The target is an HNH endonuclease from an unclassified Arthrobacter.

Target sequence: MSKNTGFTKAQKIAITARDLDCVIHGAGGDCVGDLVHHHRKGRGHGGVKSRNRVANGLLVCSRWNDLVESMPDLAEQARMNGWKVRSDLEIDTRPVYIPRIGRFVYLDDEGHYTDLQHNIITSQEAA

Starting binder sequence: SKSLRRIRRVARATRTEFKEMLKELKGKAKNDEKAKKEYKFLEKVYKRLEKKMKRVEKKMEKEKN

Folding the sequences together gives this model.
């Protein structure tokens, strides 16, 4: 890896500040490996949208990031939870399950979670 | 808890990195519109991070009770 093939430094820090820990395993996680910035919509075509957007990023452990590409059942679960987005779908229309707060949210490019009515979730605790 | 300690550790490291980036960008923002936009964006995210850190510290203090 080297440099500017993915998220910018500012985007990475914003994704980290939003998620704070591995989204997949949440606050009680069985995380393995370093935290990395996962692209929800990584493969694709035809999109005019750049994949390097804060709304397309999730902080995840490196083990999950590797396994989701090679394990079909994990990939299916990821699609159901919005952690992966199919190439023919729009990032902005796919909610994401965040286990730490126990709910589906939308992500935006400003580093917010929003509820399904697009109100910013400014609080709080997840559990 | 273990998860709150990990969250606090990540948040503290991120805050340190934010402060450094914001300091550099503030200096550049006077003469660079791209740097000014990036500074404004990161400042908003930083303020939200500080609020989250306060909540995390409060939760950890309750766990000590």
């Amino acid at each position: 890896m080297s440099k500017n093939t993915g998220f910018t430094k500012a985007q990475k820090i914003a994704i980290t500040a939003r998620d704070l820990d591995c989204v997949i395993h949440g606050a009680g996680g069985d995380c393995v490996g370093d935290l990395v910035h996962h692209h929800r919509k990584g493969r694709g075509h035809g999109g005019v949208k750049s994949r390097n957007r804060v709304a397309n990023g999730l902080l995840v452990c490196s083990r999950w990031n590797d396994l989701v590409e090679s394990m079909p059942d994990l990939a299916e679960q990821a699609r159901m939870n919005g952690w992966k987005v199919r190439s023919d779908l729009e990032i902005d229309t796919r909610p994401v399950y965040i286990p730490r707060i126990g709910r589906f949210v939308y992500l935006d490019d400003e580093g917010h979670y929003t509820d399904l009515q697009h109100n910013i979730i400014t609080s709080q605790e997840a559990a | 808890s273990k998860s709150l300690r990990r969250i606090r550790r990540v948040a503290r490291a991120t805050r340190t990195e934010f402060k450094e980036m914001l300091k550099e960008l503030k200096g550049k923002a006077k003469n660079d519109e791209k740097a000014k936009k990036e500074y404004k964006f990161l400042e908003k995210v930083y303020k939200r991070l500080e609020k989250k850190m306060k909540r995390v510290e409060k939760k950890m203090e309750k766990e000590k009770n």

All structures and outcomes here are computed predictions rather than measurements, and real binding may differ.

## Step 1

Q: The starting binder is the first template. What do the replacements V10I in helix 1 and K59R in helix 2 do to it?

A: Predicted affinity increases, and this design becomes the template. Isoleucine, one carbon larger than valine, keeps the contact with target L20 and also reaches D21. K59 only grazed the target, whereas R59 hydrogen bonds to the backbone of target A127. Either replacement, or both, could account for the gain.

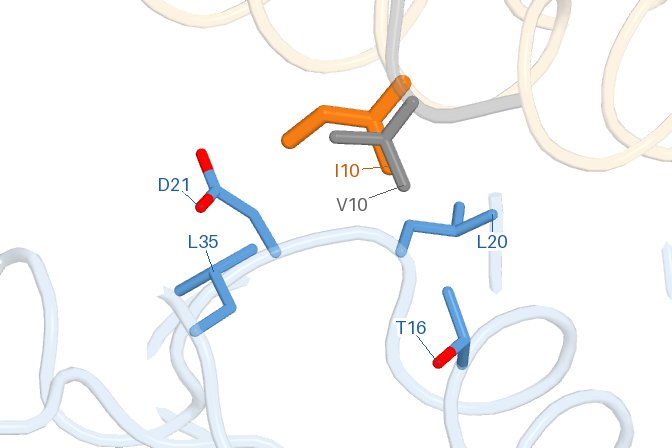
V10I is shown with the old side chain in gray, the new one in orange, and target T16, L20, D21 and L35 in blue. In every panel, a dashed line is a polar contact in that particular model; the text counts only contacts that most of the models share.

## Step 2

Q: How does the template fare with I7V in helix 1 and K52R in helix 2?

A: The design ranks worse and is dropped. V7 still rests on target L20. K52 hydrogen bonded to the backbone of target A17 and R18, but R52 keeps only the R18 bond and sits close to the positively charged target R100. The lost bond and charge repulsion are plausible causes.

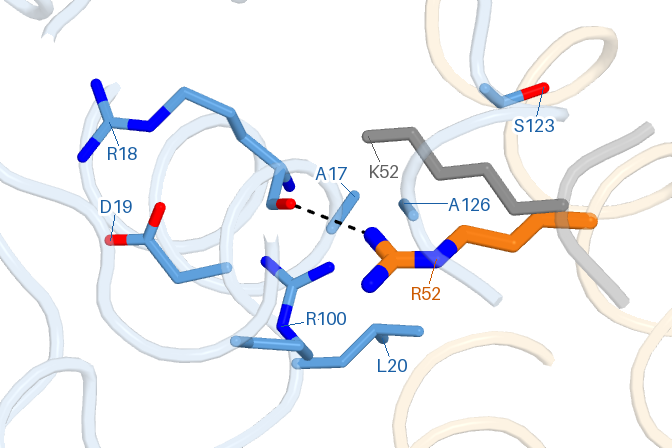
K52R is shown with target A17, R18, L20 and R100.

## Step 3

Q: What follows from E38W and R48K, both in helix 2?

A: Predicted affinity falls sharply, so the template stays. E38 lay against target A10, while R48 hydrogen bonded to target H112 and the backbone of E110. The variant cannot be placed reliably, leaving its contacts unknown. Tryptophan may be too bulky, or lysine may fail to bridge the partners that arginine's broader tip reaches.

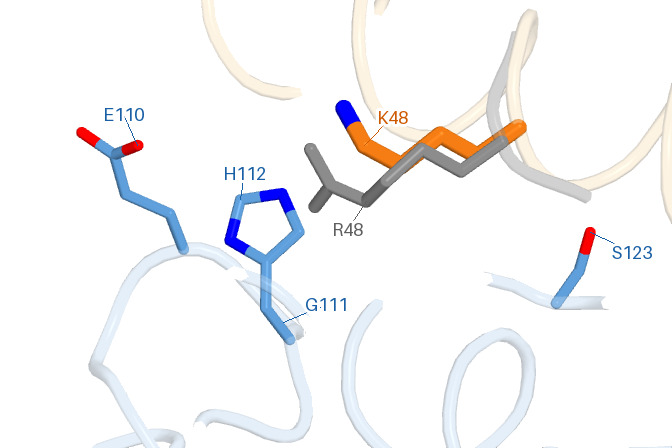
R48K appears beside target E110, G111 and H112.

## Step 4

Q: What happens when isoleucine enters both helices, through F18I and V45I?

A: Predicted binding is essentially unchanged, and neither replacement is kept. F18 touched target I13 and A17, while I18 reaches only I13. I45 sits on target A14 as valine did. New contacts elsewhere, from binder E17 to target K9 and binder F41 to target A10, may offset the losses.

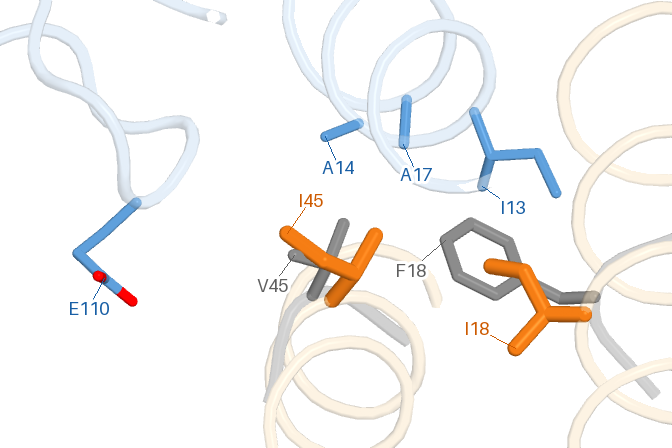
V45I and F18I are drawn with target I13, A14, A17 and E110.

## Step 5

Q: R55A and R59Q remove positive charges near the end of helix 2. What is the effect?

A: The design ranks about the same, and the template is retained. A55 still meets target Q124 but loses A127, and Q59 gives up the hydrogen bond to the target A127 backbone. This suggests that these arginines contribute little, and that V10I may have mattered more in step 1.

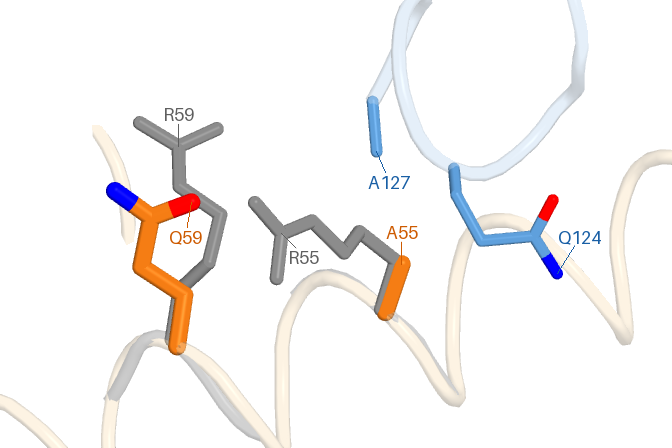
R55A and R59Q are shown with target Q124 and A127.

## Step 6

Q: How do F18P and M21F, both in helix 1, affect the complex?

A: They are predicted to destabilize it greatly and are discarded. P18 loses target A17, and F21 keeps target K9 and A10 but loses I13. Binder T14 and E17 also come off target I13. Proline lacks the backbone hydrogen that helical bonding needs, so it may distort this stretch, though F21 could share the blame.

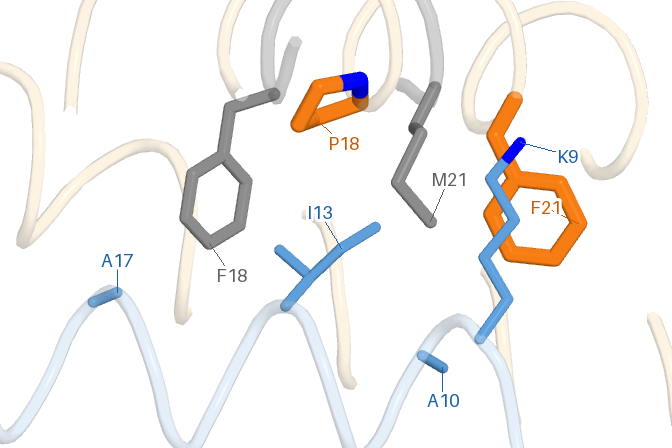
M21F and F18P appear with target K9, A10, I13 and A17.

## Step 7

Q: I10V restores the original valine in helix 1, and L49V shortens a side chain in helix 2. What results?

A: Predicted affinity decreases steeply, and the template stands. I10 contacted target L20 and D21, and L49 covered target A17; the variant has no dependable modelled position. Since the starting binder docked with V10, suspicion falls more on V49, which is shorter than leucine and less suited to a helix.

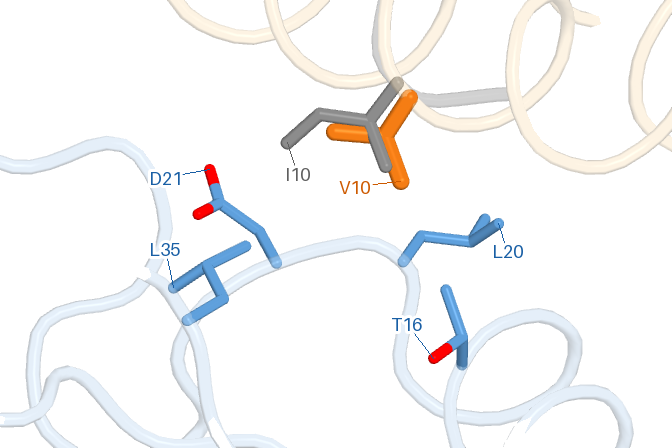
I10V is drawn among target T16, L20, D21 and L35.

## Step 8

Q: What about A11V in helix 1 together with L49I in helix 2?

A: The pair ranks far worse and is not kept. A11 had no consistent target contact, L49 lay on target A17, and the new interface is too uncertain to read. Isoleucine, like valine in step 7, branches next to the backbone, which may fit poorly at position 49. Crowding by V11 is also possible.

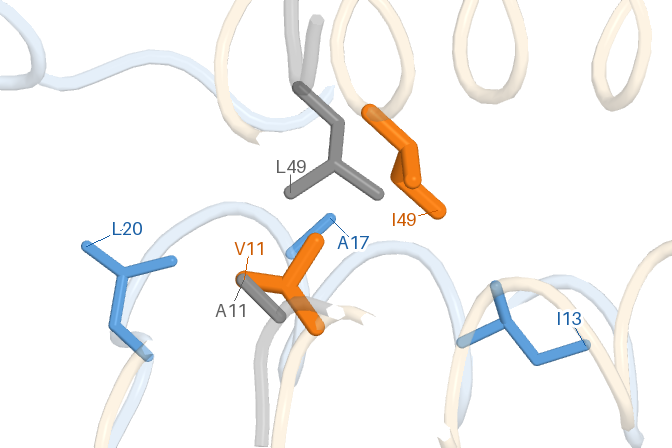
L49I and A11V are shown with target I13, A17 and L20.

## Step 9

Q: How does the binder respond to F18W in helix 1 and E38L in helix 2?

A: Predicted binding is greatly reduced, so both are dropped. F18 rested on target I13 and A17, and E38 on target A10, but no trustworthy arrangement emerges for the variant. Tryptophan may overfill a site that accepted isoleucine. Alternatively, losing E38, as in step 3, may be the problem.

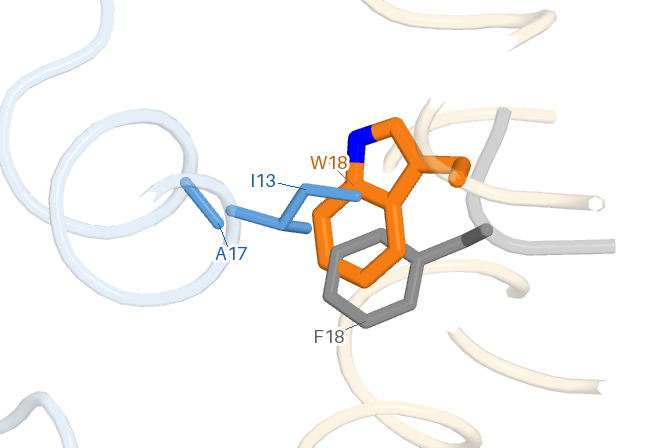
F18W appears next to target I13 and A17.

## Step 10

Q: What do I10H in helix 1 and V45M in helix 2 do?

A: Predicted affinity falls a long way, leaving the template in place. H10 leaves target L20 and D21 for T16, L35 and L59, hydrogen bonding to T16. M45 stays on target A14, but binder F18 loses target A17. The polar ring or the longer methionine may shift the binder at a cost that new hydrogen bonding cannot repay.

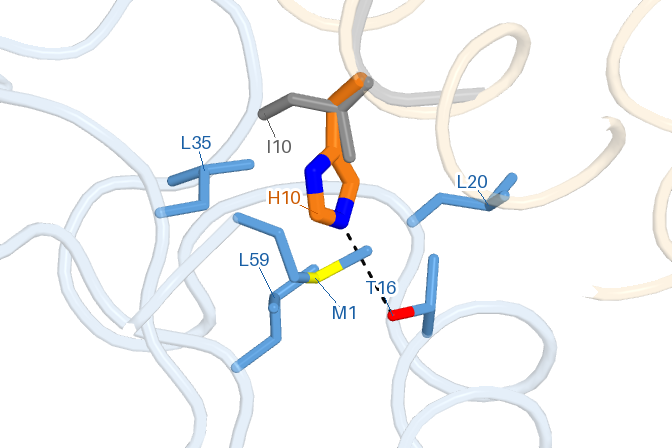
I10H is shown with target T16, L20, L35 and L59, with the old binder overlaid on the new pose.

## Step 11

Q: Helix 2 receives K52A and R59K. How does the design rank?

A: It ranks far worse and is set aside. Alanine cannot make lysine's hydrogen bonds to the backbone of target A17 and R18, and only brushes L20 and Q124. K59 preserves the bond to target A127. Position 59 already tolerated glutamine, so the loss of K52 is the likelier cause.

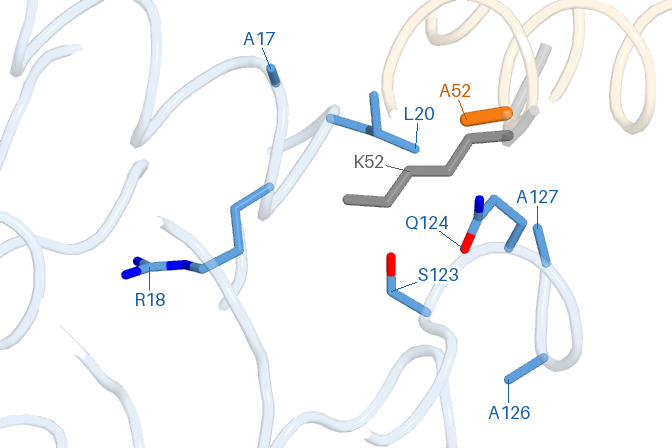
K52A is drawn with target A17, R18, L20, S123 and Q124.

## Step 12

Q: What is the outcome of E38R and F41V in helix 2?

A: Predicted affinity decreases greatly, and neither is carried forward. E38 touched target A10, and F41 spanned target A14 and E110, but neither new side chain holds a lasting contact. Binder K52 also loses target S123 and A127, suggesting that the disturbance spreads along the helix.

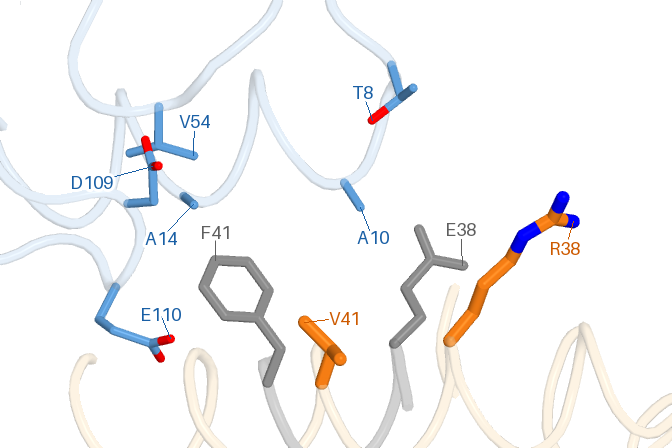
F41V and E38R appear with target A10, A14 and E110.

## Step 13

Q: How do I7R in helix 1 and R55V in helix 2 affect the complex?

A: They are predicted to stabilize it, and this design becomes the template. R7 keeps the contact with target L20 and also lies against target R100, despite their like charges. V55 retains target Q124 and A127. Elsewhere, binder I10 gains target L35, binder K52 gains target A126, and binder R59 adds a hydrogen bond to the target Q124 backbone. A closer overall fit may explain the gain, but neither replacement can be credited alone.

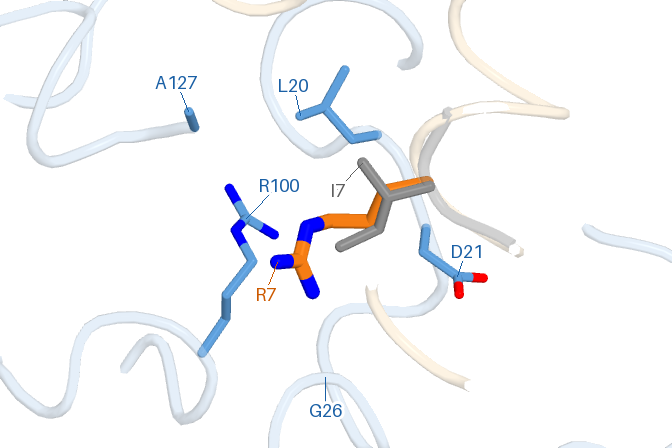
I7R is shown with target L20, D21 and R100.

## Step 14

Q: What do E17F in helix 1 and V45I in helix 2 do to the new template?

A: Predicted binding is strongly reduced, and both are discarded. E17 lay on target I13 and V45 on target A14; the variant's contacts cannot be assigned reliably. V45I was tolerated in step 4, albeit in a different setting, which points toward E17F. A rigid ring may suit this spot near target K9 less than a flexible, negative glutamate.

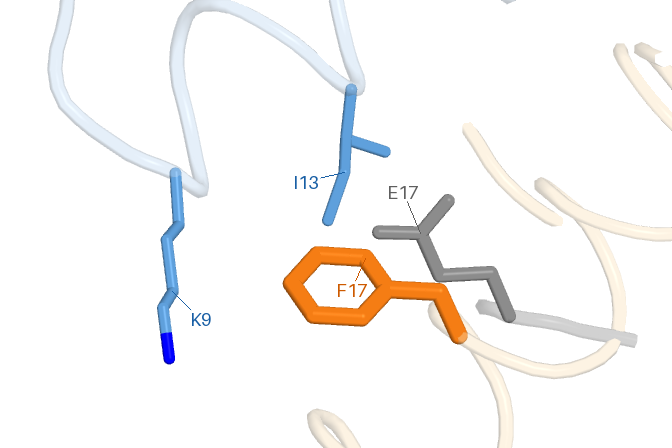
E17F appears beside target K9 and I13.

## Step 15

Q: What happens with F41I and K51L in helix 2?

A: Predicted affinity holds roughly level, and the template is unchanged. I41 keeps target E110 but loses A14, while L51 settles on target S123, which lysine only skimmed. That added contact may balance the losses, which include binder M21 parting from target K9.

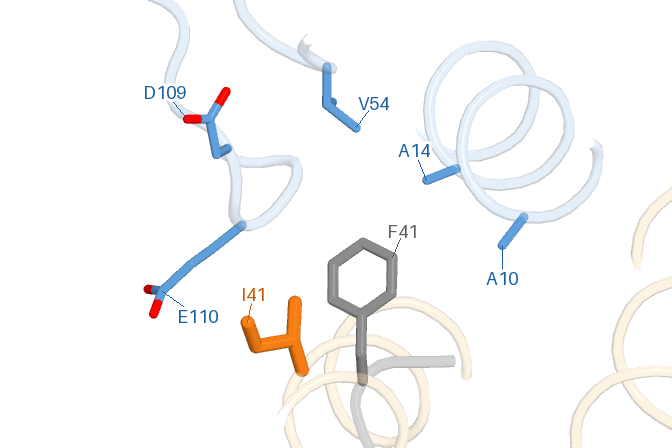
F41I is drawn with target A10, A14 and E110.

## Step 16

Q: How does the design fare with R7S in helix 1 and K52F in helix 2?

A: It ranks far worse and is dropped. No reliable docking is found, so only the old contacts offer clues. Serine is probably too short to replace R7 against target L20 and R100, and phenylalanine's ring cannot supply the hydrogen bonds from K52 to target A17 and R18.

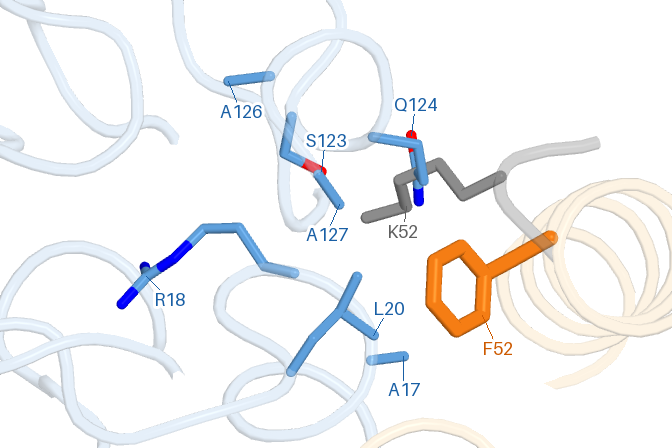
K52F is shown among target A17, R18, S123, A126 and A127.

## Step 17

Q: What follows from R6K in helix 1 and K52L in helix 2?

A: Predicted affinity falls steeply, so the template stays. K6 preserves the salt bridge to target D21, though it loses C31. L52 touches only target Q124 and forfeits the backbone bonds to A17 and R18, again the likely cause. A new salt bridge from binder R7 to target E125 does not rescue the design.

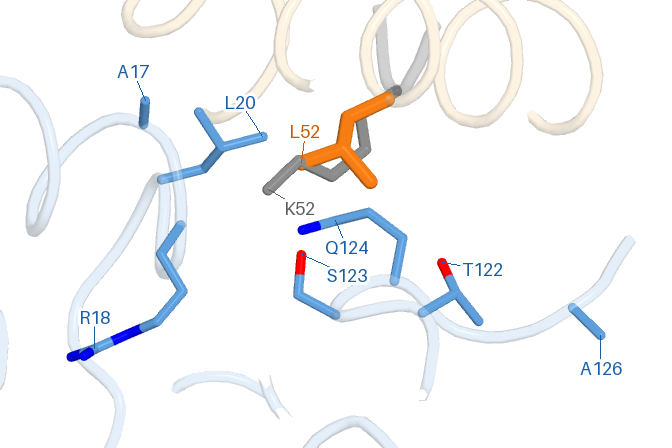
K52L appears with target A17, R18, L20 and Q124.

## Step 18

Q: What is the effect of R6Q and F18V in helix 1?

A: Predicted binding is about the same, and neither replacement is adopted. Q6 loses the salt bridge and scarcely reaches target D21, so that charge pair seems dispensable. V18 keeps target I13 but not A17. As in step 4, binder E17 and F41 pick up target K9 and A10 respectively, perhaps compensating.

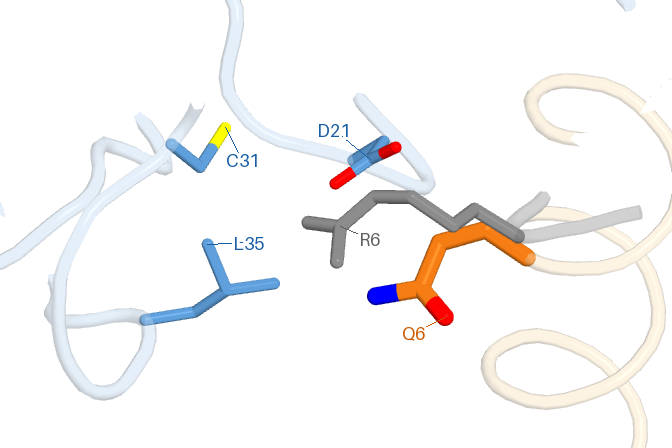
R6Q is drawn with target D21, C31 and L35.

## The final design

The best design is the template from step 13, carrying I7R, V10I, R55V and K59R. It ranks far better than the start, and its interface is predicted with confidence.

Final binder sequence: SKSLRRRRRIARATRTEFKEMLKELKGKAKNDEKAKKEYKFLEKVYKRLEKKMKVVEKRMEKEKN

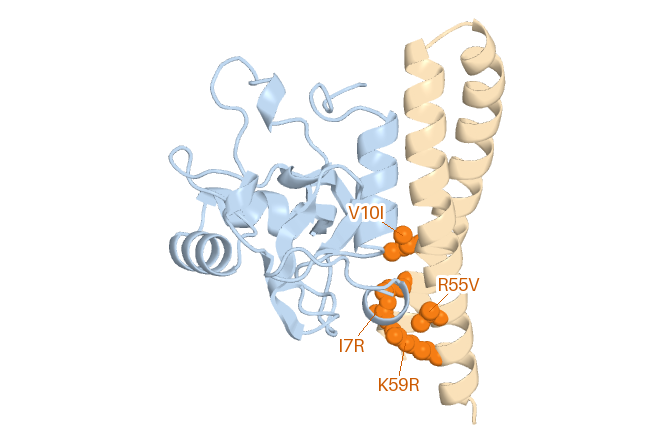
The whole final complex has the target in pale blue and the binder in pale orange, with side chains that differ from the start as orange spheres.

The predictions favor a pair of helices that lay mostly nonpolar side chains over target A10, I13, A14, A17 and L20, with hydrogen bonds alongside. Because replacements came in pairs, preferences at single positions are inferences. The clearest is for lysine at binder position 52, bonding to the backbone of target A17 and R18: designs with arginine, alanine, phenylalanine or leucine there all rank worse.

Also favored in the binder are isoleucine at 10 against target L20, leucine at 49 over target A17, and arginine at 48 reaching target E110 and H112. Binder E17, M21 and E38 appear worth keeping. The best design pairs R7 with V55, but there is latitude at 55 and 59, and glutamine at 6, isoleucine or valine at 18, and isoleucine at 41 or 45 can be tolerated.

The predictions argue against proline or tryptophan at binder position 18, new aromatic rings at 10, 17, 21 or 38, valine at 41, and valine or isoleucine at 49. Most consistently, they argue against giving up the lysine at 52.